Interviewer: The target is [ribosomal protein bS18]-alanine N-acetyltransferase from Pseudidiomarina.

Target sequence: MSTVKIVQLSNWHEQIAMIENTAAVVPWSRNNLRSCFNAGYQNFGAMTADGNIVGFIIVQQYLRDEWTIMDVAVAPSFQRQGIGNDLVRQVTAAADLAQAEIILEVRESNQAAQQLYDRAGFNQIGKRKEYYPNSDGSREAAIVMSRKPQSI

Starting minibinder: MSIEEELEEVIELFESGEITFNEVFELLAELYEEADEEDEELAEEVLDYFRFFRPLHFKYGFDFN

Computed backbone of the complex, before any changes:
Amino acid sequence: MSTVKIVQLSNWHEQIAMIENTAAVVPWSRNNLRSCFNAGYQNFGAMTADGNIVGFIIVQQYLRDEWTIMDVAVAPSFQRQGIGNDLVRQVTAAADLAQAEIILEVRESNQAAQQLYDRAGFNQIGKRKEYYPNSDGSREAAIVMSRKPQSI
Amino acid sequence: MSIEEELEEVIELFESGEITFNEVFELLAELYEEADEEDEELAEEVLDYFRFFRPLHFKYGFDFN
């Protein structure tokens, strides 16, 4: 059982950039992350009782019927406690209510995230060669996955 | 202005640097909803452009405002 609650994040929190910088292979810039805090996105955080954000998920919703998980990260010291699953479940529940499909990309090497998405009802629909940058200057393929909404 | 002309304008504005990725997504989503009411084939074209821009956000790491 997670020690945190999943909450909607309407405003920017600097802890989001801190989590991204410690959890991501090649982190998004602070400006890119911050740009996702507008009406076209619905974002969630994992919040401790102290009010600290220890995980987040960025969901683009410009299209009513087809959303995109743009990014998901959990602070390293809070990983492997089911927080990533709780964040994704919040999104899939919202998508089922809205009857929206979800699309995402995930690093080919990130099998843990791929298994998490598979368990949440996502299926691989494609692959993008040389998509994600690596810190050494090489690039890695993305697995493209989608999830159809379930009946409520 | 026709939906086709608006679509062309969105592309031109992005290419000139006058609008951001998030503004592209917002404008294309609005065009998609408008086209979806009138012309399924045109709506699919607009959606194809939306889906074209979506992965560019991650691939090139551009700043967005």

Designer: Every structure here is a prediction, and each effect on binding is computed from the modelled interface rather than measured.

Interviewer: What does R51A do to the binder?

Designer: Predicted binding is weaker. R51, on the binder's third helix, forms a salt bridge with target E66, which alanine cannot do. The binder shifts: A51 hydrogen bonds through its backbone to target Y131, and binder R54 leaves E66 for target E105. The new contacts apparently don't make up for losing the charge pairing at E66. We keep the starting design.

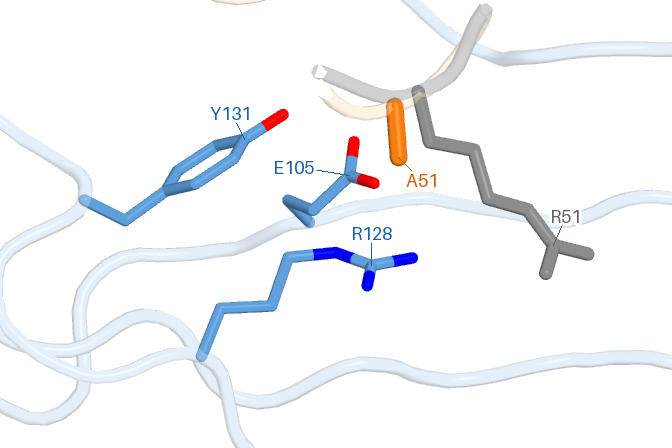
R51A near target E105, R128 and Y131, with the old binder laid onto the new pose; old side chains are gray, new ones orange and target residues blue. Throughout, dashed lines are the polar contacts of just the one model drawn; the discussion ignores those that don't recur across predictions.

Interviewer: How about E26I with K59W?

Designer: Computed binding goes down sharply. Position 26, on the second helix, lies against target Y62 either way. K59 rests on target Y131 and makes a backbone hydrogen bond to target R139, whereas the tryptophan ends up at target V72 and N110. The binder moves, loosening the hold of its N22 on target S35 and Y41. The bulky ring may be responsible, but the two mutations aren't tested separately.

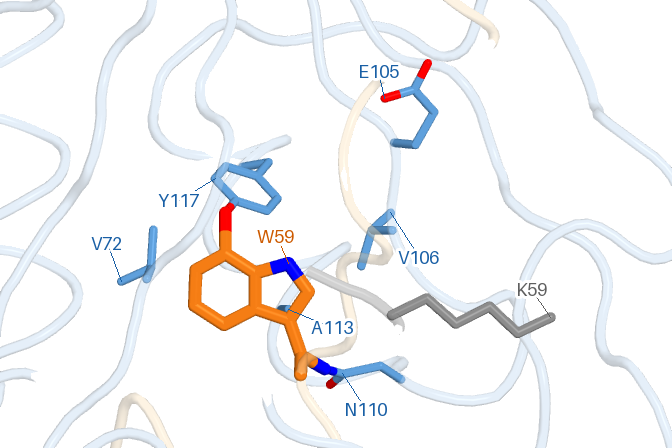
K59W with target V72, E105, V106, N110, A113 and Y117, the old binder laid onto the new pose.

Interviewer: And R51K together with R54H?

Designer: This is expected to be a much weaker binder, and it has no reliable placement on the target. Both original arginines pair with target E66, and R54 also hydrogen bonds to target T68. Lysine keeps the charge but offers fewer hydrogen bonds, while histidine is shorter and mostly neutral. That patch probably suits arginine's reach and broad charged tip.

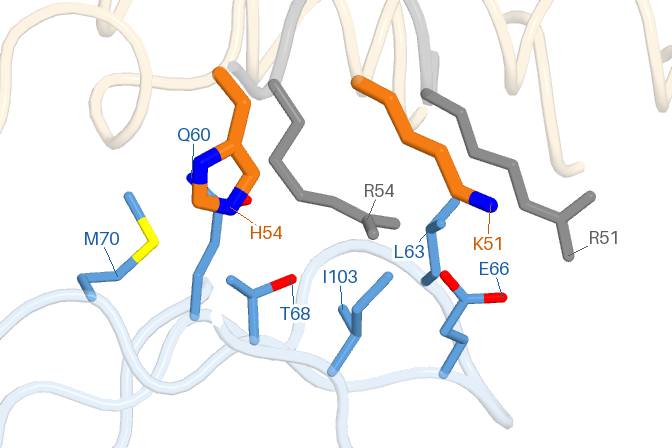
R51K and R54H with target Q60, L63, E66, T68, M70 and I103.

Interviewer: What happens with F25V?

Designer: It ranks far lower. The F25 ring, on the second helix, lies against target Q60 and Y62. With valine, the binding arrangement becomes too uncertain to describe. A short, branched side chain likely cannot cover that surface, and may support the helix less well.

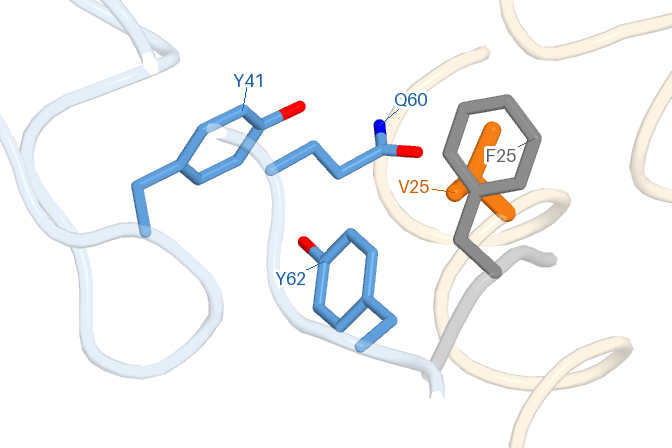
F25V with target Y41, Q60 and Y62.

Interviewer: What about F50H?

Designer: Predicted binding is weaker. From the third helix, F50 touches target Y62 and L63, but histidine keeps only L63. The binder also shifts, and its P55 loses contact with target R128 and Y131. I infer that this hydrophobic patch prefers a larger, less polar ring. The starting sequence is still the working design.

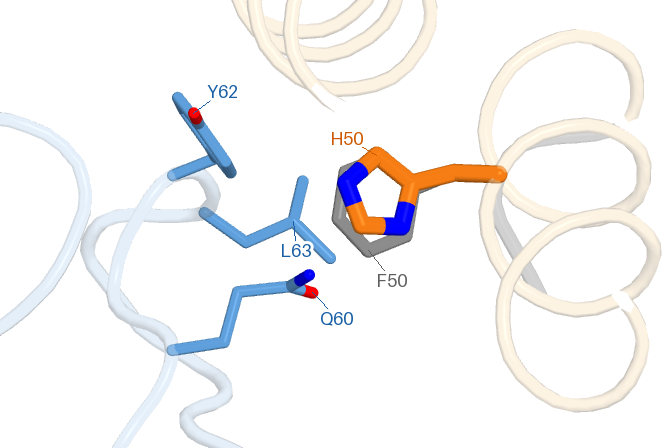
F50H with target Q60, Y62 and L63.

Interviewer: How does E26A with F58L fare?

Designer: Computed binding goes up, so this becomes the working design. Alanine at 26 still meets target Y62, without bringing a charge to that ring. On the third helix, F58 touches target W28, M70 and Y131, while leucine keeps just Y131 in a shifted pose. The contacts don't explain the gain, and neither mutation can take the credit alone.

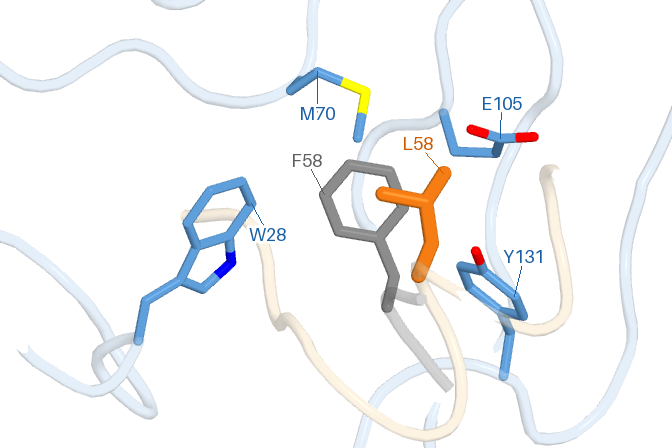
F58L with target W28, M70, E105 and Y131.

Interviewer: Suppose we add F50E and R51E.

Designer: That design ranks far lower, with no trustworthy model of the complex. One glutamate replaces the ring against target Y62 and L63, and the other reverses the charge facing target E66. Lost hydrophobic contact and repulsion could both contribute, consistent with the earlier single mutations at these positions.

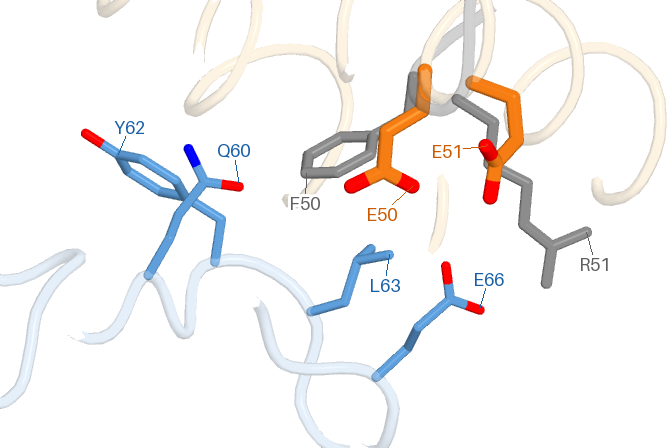
F50E and R51E with target Q60, Y62, L63 and E66, the variant laid onto the earlier design's pose.

Interviewer: And D63H?

Designer: Predicted binding is about the same. In the working design, D63, at the end of the third helix, has no consistent contact with the target. Histidine only grazes target S29 and N32, and a shift brings binder L58 against target W28. Position 63 seems to contribute little here, and aspartate stays.

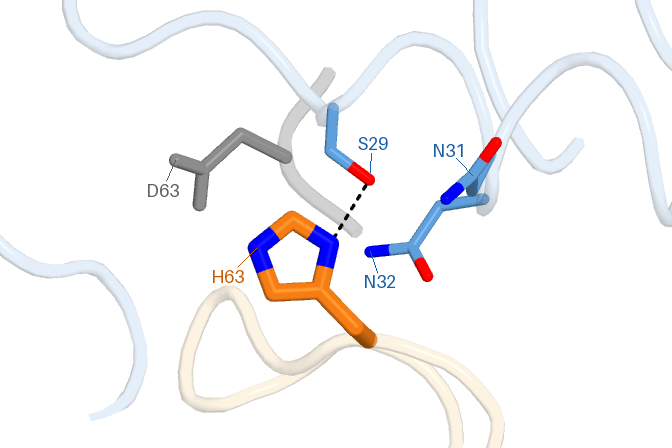
D63H with target S29, N31 and N32, the old binder laid onto the new pose.

Interviewer: What does P55D do?

Designer: It is expected to be a stronger binder. P55, within the third helix, rests against target R128. Aspartate turns that contact into a salt bridge and retains the backbone hydrogen bond to target Y131. As the pose adjusts, binder L58 meets target W28 and binder F62 meets target Y132. The charge pair plausibly outweighs sitting near the negative target E105, and removing proline may also help the helix. D55 joins the working design.

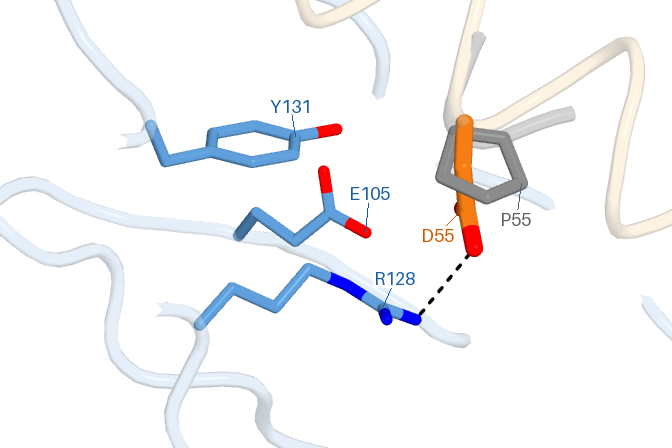
P55D with target E105, R128 and Y131.

Interviewer: How about H57N and F62W, both on the third helix?

Designer: The ranking hardly moves. H57 hydrogen bonds to target N32, whereas asparagine merely brushes target M70. F62 lies against target V26, W28, Y132 and P133, and tryptophan keeps all but Y132. The larger ring finds no new partner, though opposing effects could be cancelling. Neither mutation is kept.

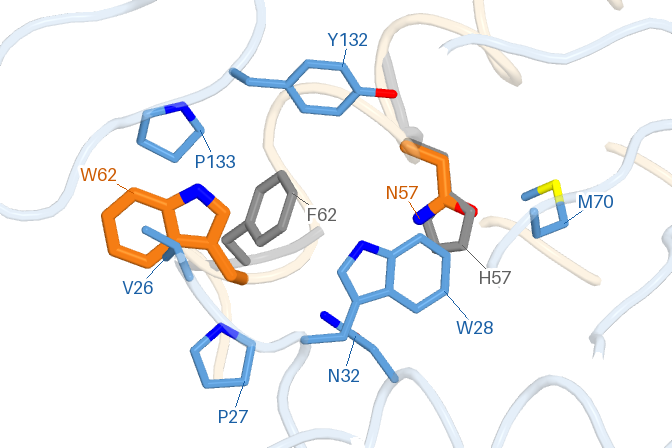
H57N and F62W with target V26, P27, W28, N32, M70, Y132 and P133.

Interviewer: And F62L with F64L?

Designer: Computed binding holds about level, so the working design stands. Leucine at 62 gives up target V26 but still reaches W28, Y132 and P133. In the binder's tail, F64 only skims target S29, and leucine has no lasting contact. Nearby, binder G61 and N65 gain hydrogen bonds to the target backbone, while binder K59 approaches the like-charged target R139. Neither ring appears essential.

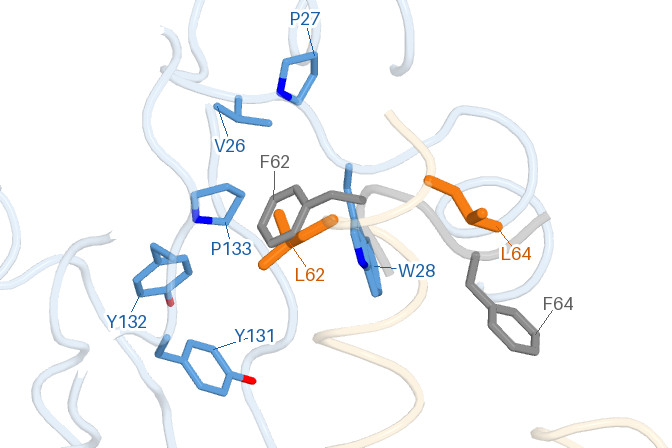
F62L and F64L with target V26, P27, W28, Y131, Y132 and P133.

Interviewer: What comes of E33W with L58I?

Designer: They rank about the same, and neither is carried forward. On the second helix, E33 forms a salt bridge with target R64, and tryptophan lies against that arginine instead. Binder L58 now touches target W28, M70 and Y131; isoleucine does too, adding a backbone hydrogen bond to W28. Elsewhere, gains include binder R54 meeting target M70, but binder L47 loses target L63. It looks like an even trade.

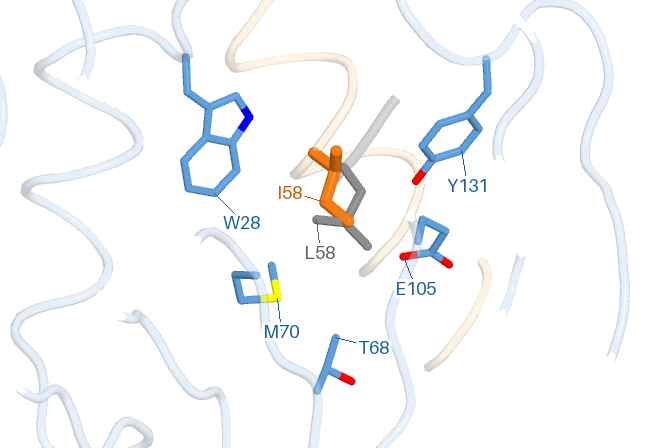
L58I with target W28, T68, M70, E105 and Y131.

Interviewer: What about K59R?

Designer: Predicted binding is essentially unchanged. Like lysine, arginine lies along target Y131. It adds a hydrogen bond to the backbone of target E130, but also sits close to the positive target R139, which may offset the benefit. Lysine stays.

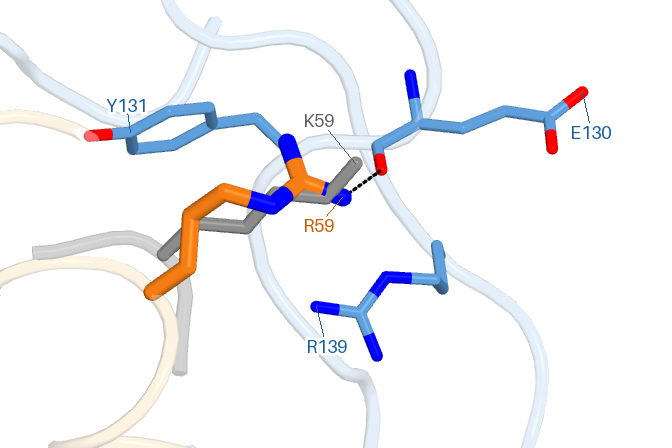
K59R with target E130, Y131 and R139.

Interviewer: And K59R combined with L58M?

Designer: Again, computed binding barely differs. Methionine keeps leucine's contacts with target M70 and Y131 but loses W28, and arginine simply rests on Y131. Position 58 seems to accept several medium-sized hydrophobic side chains. The working design is unchanged.

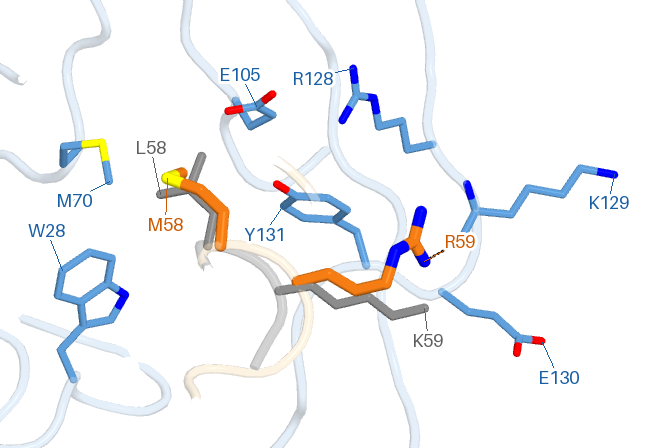
L58M and K59R with target W28, M70, E105, R128, K129, E130 and Y131.

Interviewer: How does H57F with F62A turn out?

Designer: Predicted binding is stronger, and both enter the working design. Position 57 exchanges histidine's hydrogen bond to target N32 for a ring nestled against target W28, C36 and M70, a nonpolar group that suits phenylalanine. Alanine at 62 keeps only target V26, releasing W28, Y132 and P133. My guess is that the new packing at 57 outweighs that loss, but the mutations come only as a pair.

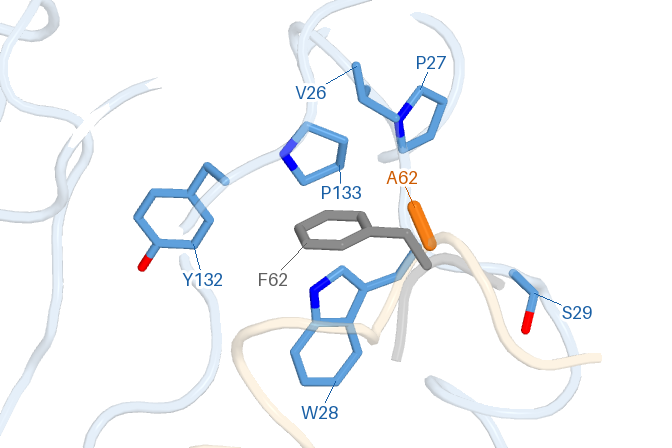
F62A with target V26, P27, W28, S29, Y132 and P133.

Interviewer: What does E33K do?

Designer: It ranks about level with the working design. Glutamate's salt bridge to target R64 disappears, and lysine finds no stable partner. That bridge therefore seems to add little, perhaps because the side chain can turn toward water. E33 is retained.

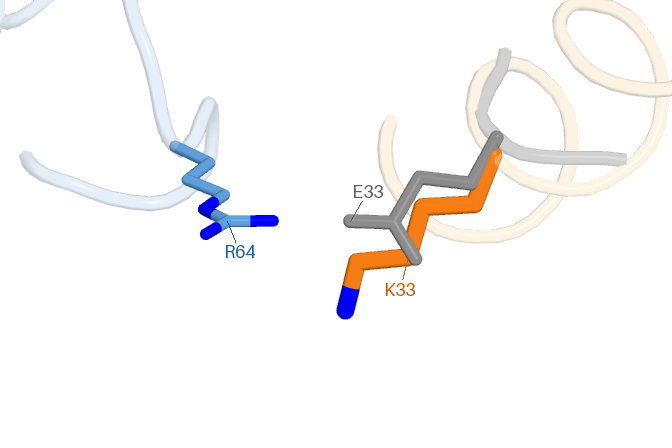
E33K with target R64.

Interviewer: Which design is best overall?

Designer: The one carrying E26A, P55D, H57F, F58L and F62A. It ranks far higher than the start, and its interface is predicted with confidence.

Final sequence: MSIEEELEEVIELFESGEITFNEVFALLAELYEEADEEDEELAEEVLDYFRFFRDLFLKYGADFN

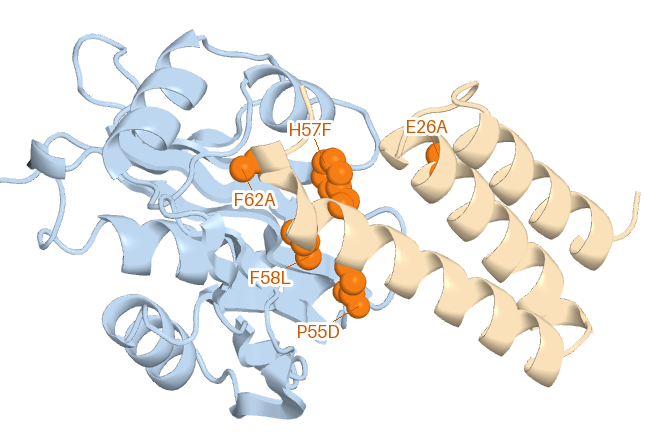
The final complex, with the target pale blue, the binder pale orange and side chains that differ from the start as orange spheres.

Interviewer: So what does this target want from a binder?

Designer: The predictions favor large nonpolar rings at binder 25 and 50, covering target Y62 and, from 50, L63. They favor arginines at binder 51 and 54 facing target E66, and aspartate at 55 facing target R128. Binder N22 hydrogen bonds to target S35, Y41 and Y62, though it is never varied.

Against target W28 and M70, they favor phenylalanine at binder 57 and a medium hydrophobic residue at 58, alongside alanines at 26 and 62, although these all arrive in paired mutations. Lysine or arginine at binder 59 suits target Y131. Binder positions 33, 62, 63 and 64 appear tolerant.

They argue against shrinking the ring at binder 25, putting a polar residue at 50, or removing the positive charge at 51. Also avoid swapping both arginines for lysine and histidine, or combining tryptophan at 59 with isoleucine at 26.